# Reshaping a Minibinder for Muconolactone Delta-isomerase, Swap by Swap

The target is Muconolactone Delta-isomerase.

Target sequence: MREFLVEITTTIPEGTDPAVVDERRAAEAVRARELAAAGHLVRLWRPVGELRSIGLWRASDEAALREEVLGTLPLRAWMTHVVTPVESHPNDPGRPASAQ

Starting binder sequence: SREKYERAKARLEELRRAFRNGEEIEEEQLNELERMFQELIREIAGNEDMEALYFRALVARQFLKDLVKRWYARKRREQQ

Predicted structure:
């Protein structure tokens, strides 16, 4: 699978029922665990104090990532994405031992 | 921290109502509320046990930022 750095910004429409926000957040956590178990979500960070995430994702290509992975997130209607295809840098300390 | 969130949210709703009704809002009232949210967010950031509250706080601050934008836009029109 190919790897992608994905930056997600979440914008909640003004007037959204707080109960709906809580429900979607909880559903998002469940879906994220499923995607991690399936090998699609590798790492996920939150920029401190921001309604955003930065993550390392895997899919067969960018179209599959957008449509079949990111497109299944419960909060997707409130999200925008910036997707950057990435590869291992020669100086990445996380490179597989066999590749060294 | 739940109590601080509830106070900040209640204040946000008061200022939103005042804005809708055309009532005067002082810039310092907005700045004070921004500081309340910043302090709350700093207190609970990174605490996994408070994730639901943290998410709500981030959402409420987003709504405050939208209110501040509209408030400045109205002030600009009033000065023209």
């Amino acid at each position: 699978m190919r790897e992608f750095l994905v930056e997600i910004t979440t914008t909640i429409p003004e007037g959204t029922d707080p109960a709906v926000v809580d429900e979607r957040r909880a559903a998002e956590a469940v879906r994220a665990r499923e995607l991690a178990a399936a090998g699609h979500l590798v790492r996920l960070w939150r920029p401190v104090g921001e309604l955003r995430s930065i993550g390392l994702w895997r899919a067969s290509d960018e179209a599959a990532l957008r449509e079949e992975v990111l497109g299944t997130l419960p909060l997707r209607a409130w999200m925008t994405h910036v997707v950057t295809p990435v590869e291992s840098h020669p100086n990445d300390p996380g490179r597989p031992a066999s590749a060294q | 921290s739940r109590e601080k969130y509830e106070r900040a949210k209640a204040r946000l709703e008061e200022l939103r109502r005042a804005f809708r009704n055309g009532e005067e809002i002082e810039e310092e009232q907005l700045n004070e509320l921004e500081r309340m949210f910043q302090e709350l967010i700093r207190e609970i950031a990174g605490n996994e046990d408070m994730e639901a509250l943290y998410f709500r706080a981030l959402v409420a601050r987003q709504f405050l930022k939208d209110l501040v934008k509209r408030w400045y836009a109205r002030k600009r029109r009033e000065q023209q």

Every structure and every outcome below is a computer prediction, estimated from modelled interfaces; nothing here has been measured in a laboratory.

## 1. D to R at position 66

The starting design is the first parent, the sequence that the next design modifies. The swap here is D to R at position 66, on binder helix 3. The new design is superior by the score and becomes the parent. In the old model, D66 has no steady contact with the target. R66 hydrogen-bonds to the backbone of target I12 and lies against target E14, although the salt bridge from binder R16 to E14 is no longer seen. A likely reason for the gain is charge: arginine is positive and E14 negative, whereas aspartate would be repelled.

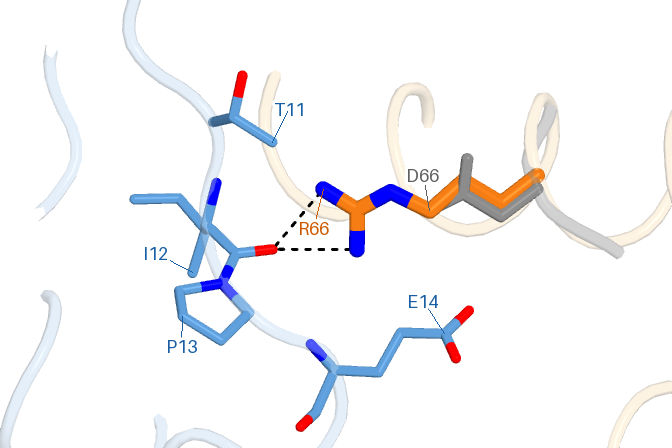
D to R at position 66, with the old side chain in gray, the new one in orange and target residues T11, I12, P13 and E14 in blue. In every panel, a dashed line is a polar contact in that particular model; the text goes by what most predictions agree on, which may be fewer bonds.

## 2. I to V at position 41 and A to I at position 52

Two swaps come together: I to V at position 41, on binder helix 2, and A to I at position 52, on helix 3. By the score, this design is superior to the parent, so both swaps are carried forward. The contacts do not say why. Position 41 only grazes target G49 before and after, and position 52 does the same with target R25. Binder F63 even loses its contact with target P13. Which swap matters, or whether both do, stays open.

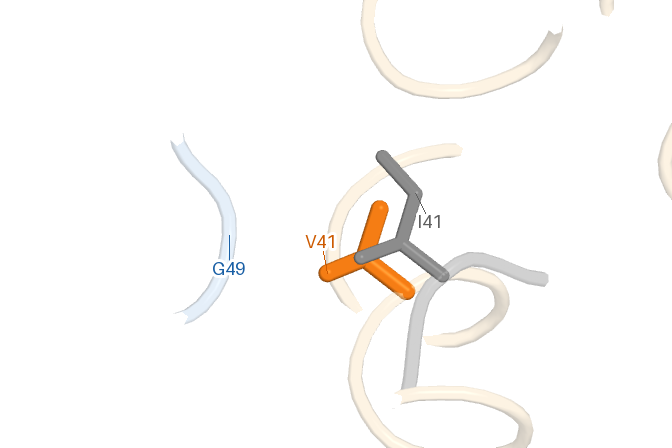
I to V at position 41, shown beside target G49.

## 3. R to Y at position 61 and F to M at position 63

Both swaps sit on binder helix 3: R to Y at position 61 and F to M at position 63. The pair is inferior by the score, and the parent stays. In the parent, R61 hydrogen-bonds to the backbone of target G49, while F63 rests on target I12 and E14. Y61 merely skims G49, and M63 holds no steady contact at all. The loss of the aromatic ring from position 63 may be part of the cause, but the two swaps cannot be separated here.

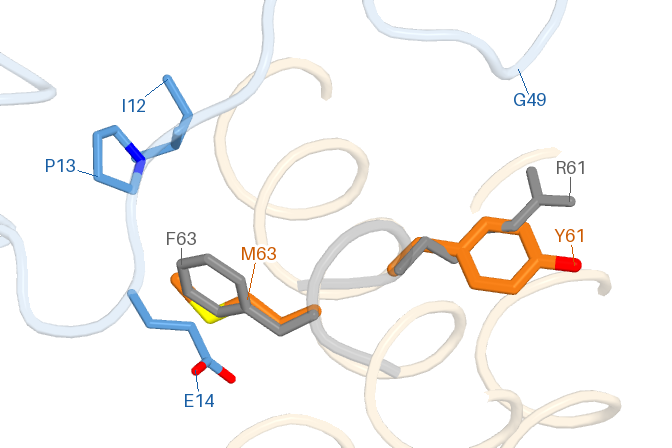
R to Y at position 61 and F to M at position 63, with target residues I12, P13, E14 and G49.

## 4. R to K at position 61

This design makes a single swap, R to K at position 61 on binder helix 3. It is level with the parent by the score, and the parent is kept. The contact is unchanged too: K61, like R61, hydrogen-bonds to the backbone of target G49. Both side chains are long and positively charged, which probably explains why one can stand in for the other.

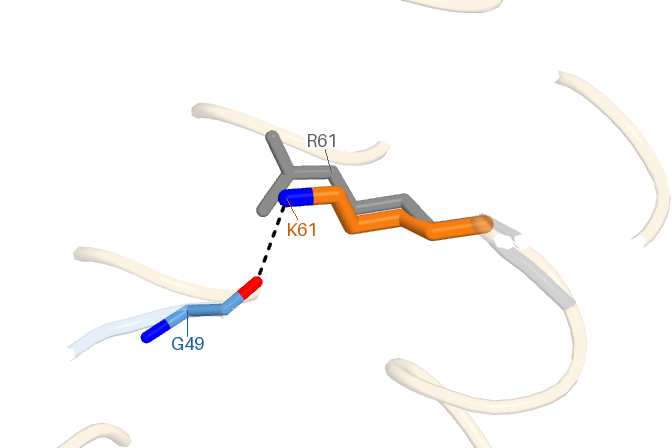
R to K at position 61, shown beside target G49.

## 5. Q to D at position 62 and R to E at position 66

The swaps are Q to D at position 62 and R to E at position 66, both on binder helix 3. This design is far inferior by the score, and neither swap is kept. In the parent, Q62 hydrogen-bonds to the backbone of target T10 and I12 and touches T11, while R66 bonds to the backbone of I12 and lies against E14. The model does not place either new side chain reliably, so their contacts cannot be read. Charge offers a plausible reason: two new acids arrive close to target E14, itself an acid.

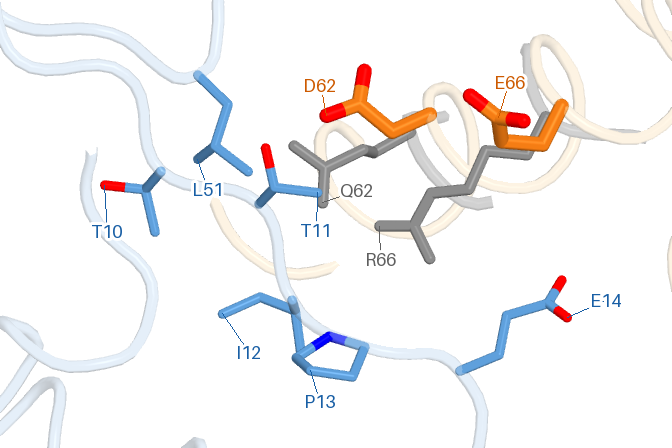
Q to D at position 62 and R to E at position 66, with target residues T10, T11, I12, P13, E14 and L51.

## 6. A to M at position 45 and Q to M at position 62

Here A becomes M at position 45, in a binder loop, and Q becomes M at position 62, on helix 3. The result is inferior by the score, and the parent remains. M45 gains a contact with target V48, which A45 only brushes. M62 still touches target T11 and now I12, but gives up both backbone hydrogen bonds. Methionine's nonpolar side chain cannot replace those bonds, which may outweigh the gain at V48. Contacts shift nearby as well: binder L58 loses target L51, and F63 loses E14.

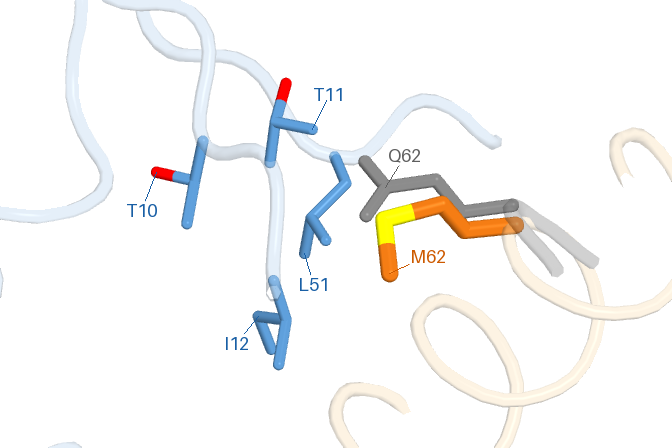
Q to M at position 62, with target residues T10, T11, I12 and L51.

## 7. E to D at position 51 and Q to M at position 62

The same Q to M swap at position 62 returns, now paired with E to D at position 51; both are on binder helix 3. This design, too, is inferior to the parent by the score, and is dropped. E51 forms a salt bridge with target R46 in the parent, and D51 has no steady contact. Aspartate carries the same charge on a shorter side chain, so reach is a likely problem. M62 again touches T11 and I12 without the hydrogen bonds. The blame cannot be divided between the two.

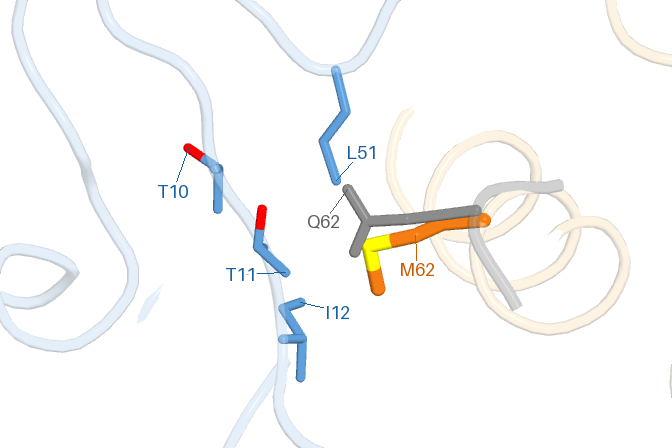
Q to M at position 62 in this second pairing, with target residues T10, T11, I12 and L51.

## 8. R to E at position 56 and R to Q at position 70

Two arginines on binder helix 3 change: R to E at position 56 and R to Q at position 70. By the score, the design falls far below the parent, which stays in place. R56 forms a salt bridge with target D22, and R70 forms one with target E14. Both disappear, and neither new side chain finds a steady contact. The simplest inference is electrostatic: glutamate faces an acid of its own charge, and glutamine has no charge to offer. Binder I52 does gain a contact with target R25.

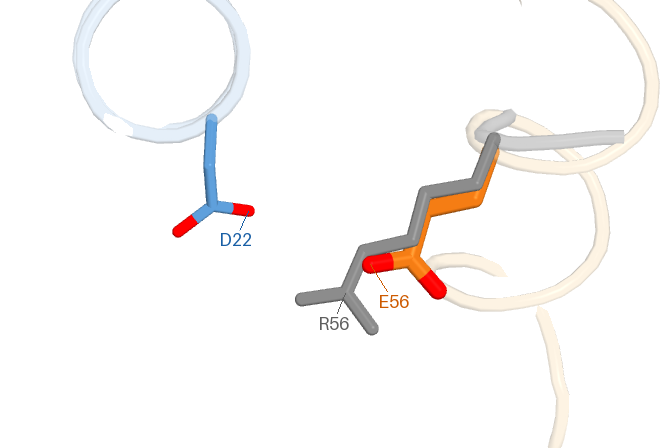
R to E at position 56, shown beside target D22.

## 9. F to M at position 55

This is a single swap, F to M at position 55 on binder helix 3. It is inferior by the score, and the parent is unchanged. F55 touches target V21, R25 and L51, but M55 keeps only R25. Around it, binder L58 loses R46 and E50, while Q62 picks up L51 and F63 picks up P13. Since this swap stands alone, the predicted loss belongs to it, perhaps because methionine lacks the flat aromatic ring that covers all three residues.

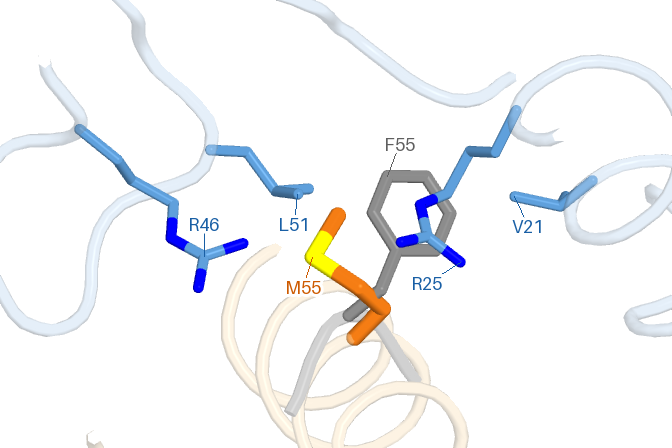
F to M at position 55, with target residues V21, R25, R46 and L51.

## 10. Q to L at position 62 and R to W at position 66

Position 62 goes from Q to L and position 66 from R to W, both on binder helix 3. The score puts this design far below the parent, and both swaps are discarded. L62 touches target T11 and I12 but makes no hydrogen bonds to the backbone of T10 and I12. W66 touches T11, having lost both the bond to the backbone of I12 and the contact with E14. A probable reason is that two nonpolar side chains replace polar ones where the target offers backbone polar groups and an acid.

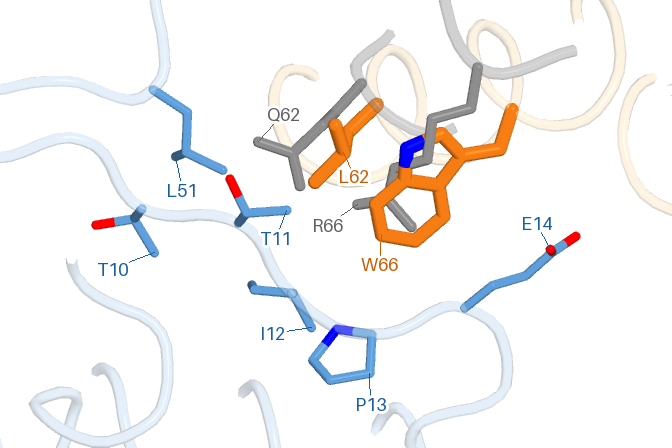
Q to L at position 62 and R to W at position 66, with target residues T10, T11, I12, P13, E14 and L51.

## 11. R to N at position 61

The swap is R to N at position 61, on binder helix 3. By the score it is a match for the parent, which is retained. This time the contact does change: N61 has no steady contact with the target, so the hydrogen bond from R61 to the backbone of G49 is gone. Because the score hardly moves, that bond appears to contribute little to predicted binding.

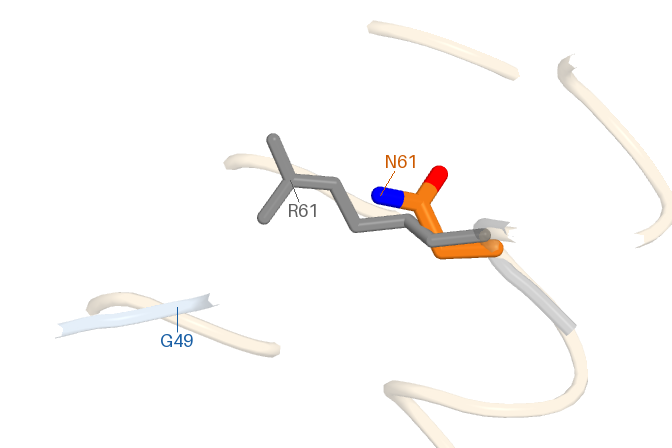
R to N at position 61, shown beside target G49.

## 12. F to W at position 55

Position 55, on binder helix 3, changes from F to W. The design is neither superior nor inferior by the score, and the parent stays. W55 keeps all three of F55's contacts, with target V21, R25 and L51, and adds L75. Elsewhere, Q62 exchanges T11 for L51, F63 gains P13, and L58 loses R46. Tryptophan is also a large aromatic, which probably lets it do the same job as phenylalanine.

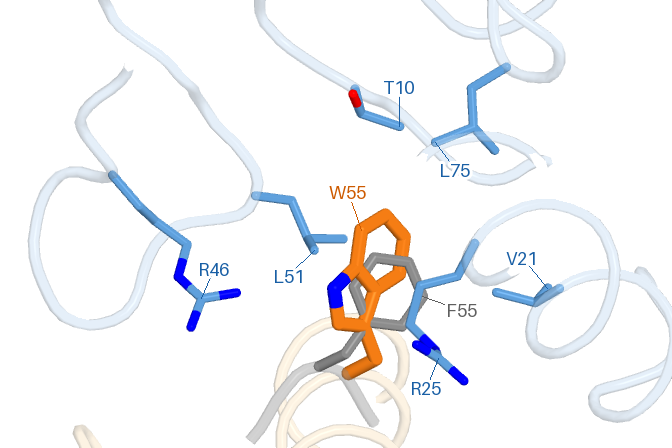
F to W at position 55, with target residues T10, V21, R25, R46, L51 and L75.

## 13. R to Q at position 16 and F to I at position 55

The swaps are R to Q at position 16, on binder helix 1, and F to I at position 55, on helix 3. Together they are inferior by the score and are not kept. In the parent's model, R16 has a salt bridge with target E14; Q16, which is uncharged, barely reaches it. I55 holds R25 and L51 but loses V21. Some contacts appear, including a salt bridge from binder E51 to target R25, while L58 loses R46 and E50. Lost charge and a smaller side chain could each contribute.

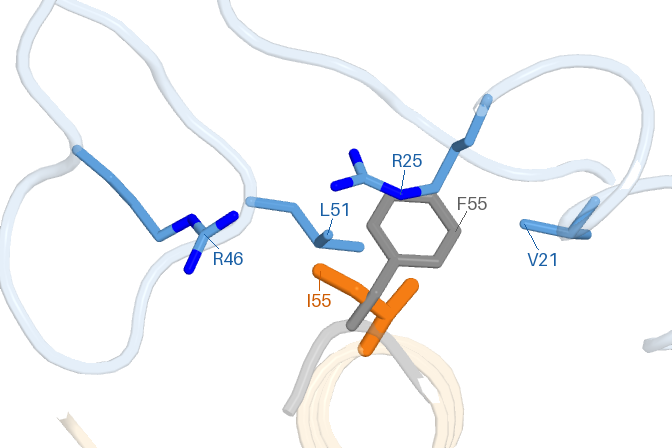
F to I at position 55, with target residues V21, R25, R46 and L51.

## 14. F to D at position 55 and R to Y at position 61

On binder helix 3, F becomes D at position 55 and R becomes Y at position 61. This design is far inferior by the score, and the parent holds. D55 actually gains salt bridges with target R25 and R46, but contact with V21 and L51 is lost, and so is binder E51's own salt bridge with R46. Y61 only grazes G49. A charged side chain is probably a poor substitute for an aromatic one beside nonpolar V21 and L51, even with new salt bridges.

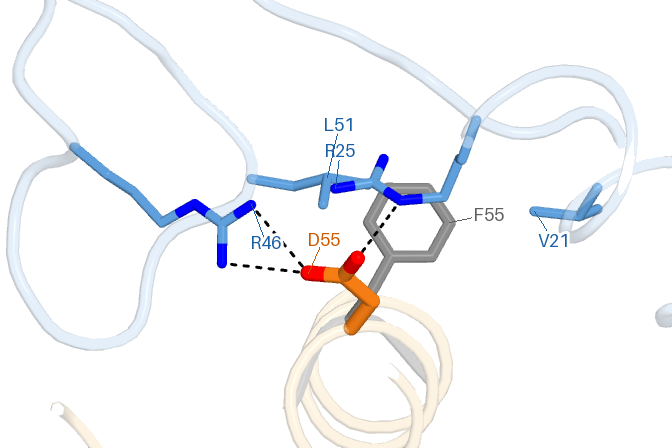
F to D at position 55, with target residues V21, R25, R46 and L51.

## 15. R to F at position 16 and F to H at position 55

Position 16, on binder helix 1, goes from R to F, and position 55, on helix 3, from F to H. By the score this pair is far inferior, and the parent is kept. F16 has no charge to pair with target E14 and scarcely touches it. H55 keeps R25 and L51 but not V21, and L58 loses R46 and E50. Histidine has a ring but is more polar than phenylalanine, which may suit V21 less well. The two swaps' shares remain unknown.

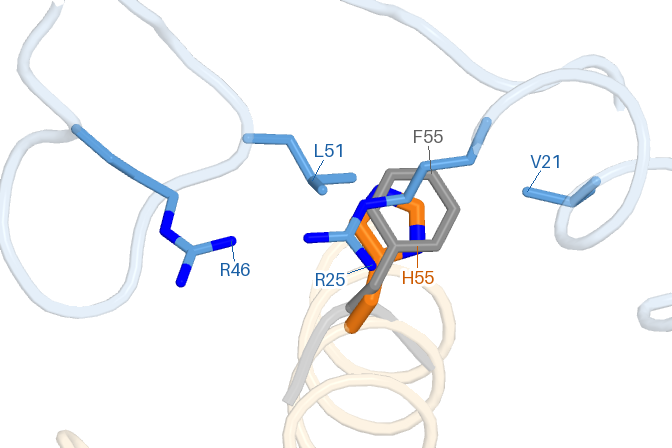
F to H at position 55, with target residues V21, R25, R46 and L51.

## 16. L to A at position 58

One swap is made, L to A at position 58 on binder helix 3. The design is inferior by the score, so the parent carries on. L58 touches target R46, G49, E50 and L51, whereas A58 touches only L51. Binder V41 gains a contact with G49, which does not make up the difference. Size is the likely reason, as alanine is too small to cover the same surface.

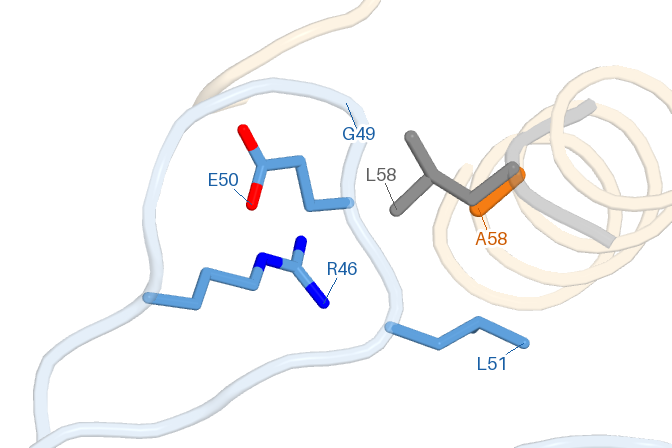
L to A at position 58, with target residues R46, G49, E50 and L51.

## 17. E to I at position 51

This design changes E to I at position 51, on binder helix 3. It scores as inferior, and the parent is unaltered. E51's salt bridge with target R46 is lost, and I51 finds no steady contact in its place. With no other swap involved, the result suggests that a negative charge facing R46 helps predicted binding.

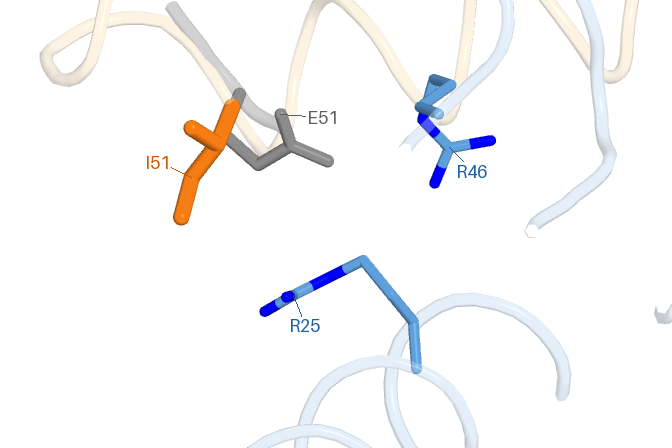
E to I at position 51, with target residues R25 and R46.

## 18. F to H at position 19 and I to F at position 44

The swaps are F to H at position 19, on binder helix 1, and I to F at position 44, on helix 2. The design is superior by the score, and both swaps pass into the new parent. Neither position has a steady contact with the target, before or after, so the contacts give no explanation. Any effect would have to be indirect, and the pair cannot be split.

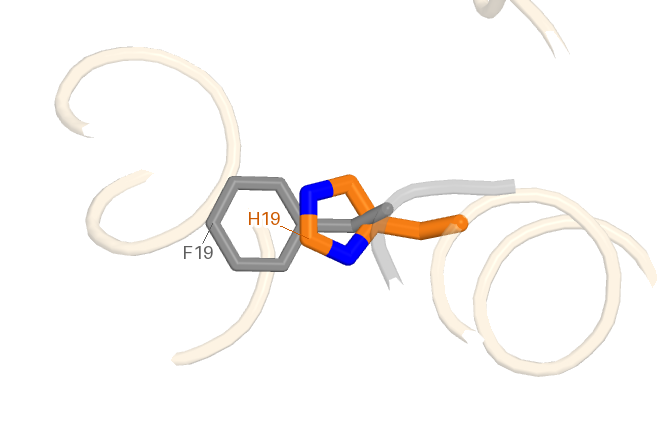
F to H at position 19, where no target residue is close enough to be drawn.

## 19. F to W at position 63 and R to W at position 70

Two tryptophans enter binder helix 3, with F to W at position 63 and R to W at position 70. This design is far inferior by the score, and the parent stands. W63 makes more contacts than F63: it hydrogen-bonds to the backbone of target I12 and touches P13, E14, G15 and T16. W70 still touches E14, but R70's salt bridge is gone, and R66 loses its contact with E14. The lost charge pairing is a plausible cause, though the larger side chain at 63 may also contribute.

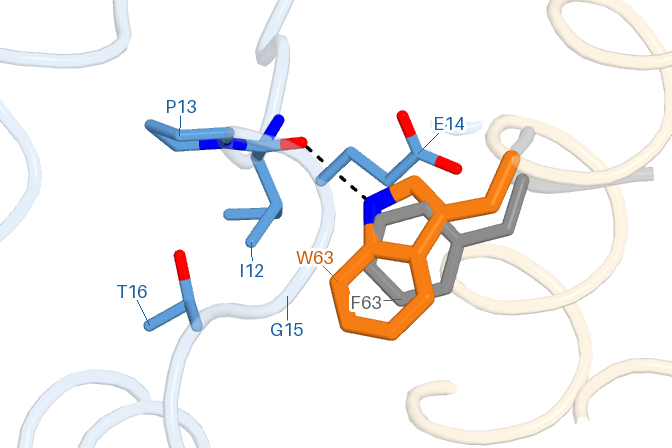
F to W at position 63, with target residues I12, P13, E14, G15 and T16.

## The overall best design

The best design is the parent from trial 18, carrying R66, V41, I52, H19 and F44. It is far superior to the starting design by the score.

Final binder sequence: SREKYERAKARLEELRRAHRNGEEIEEEQLNELERMFQELVREFAGNEDMEILYFRALVARQFLKRLVKRWYARKRREQQ

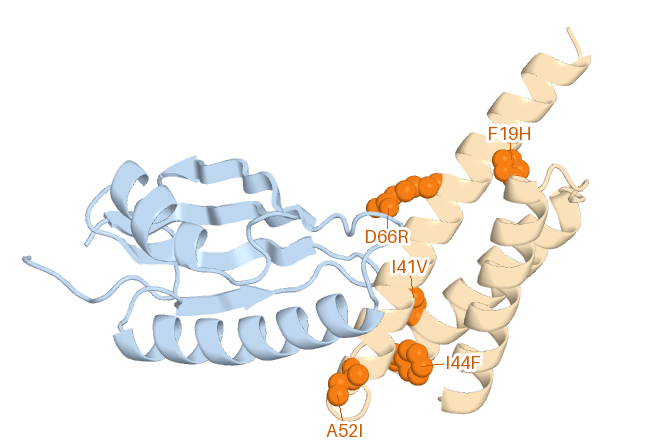
The whole final complex, with the target in pale blue, the binder in pale orange and the side chains that differ from the start as orange spheres.

## What this target wants from a binder

The predictions favor a binder whose helix 3 carries most of the interface, matching charge with charge and placing nonpolar bulk between the charged sites.

Near target E14, they favor positive side chains. Arginine at 66 is the clearest case, since it wins alone; arginines at 16 and 70 fit the same pattern, but were only changed alongside other swaps. Glutamate at 51 suits target R46, and its loss alone is costly. Arginine at 56 suits D22, with the doubt that it was tested only in a pair.

Position 55 wants a large aromatic, phenylalanine or tryptophan, against V21, R25 and L51. Position 58 wants leucine's bulk rather than alanine. Phenylalanine at 63 looks favorable, although both alternatives came with a second swap. Glutamine at 62 probably earns its place through hydrogen bonds to the backbone of T10 and I12: every design that replaces it is inferior, but always with a partner swap.

Position 61 is tolerant, accepting lysine or asparagine without a clear change. What the predictions advise against is an acid near E14 or D22, a nonpolar side chain in place of a salt bridge, and trust in contact counts alone. Finally, the gains from the swaps at 41 with 52, and 19 with 44, are reminders that some predicted improvements have no visible cause at the interface.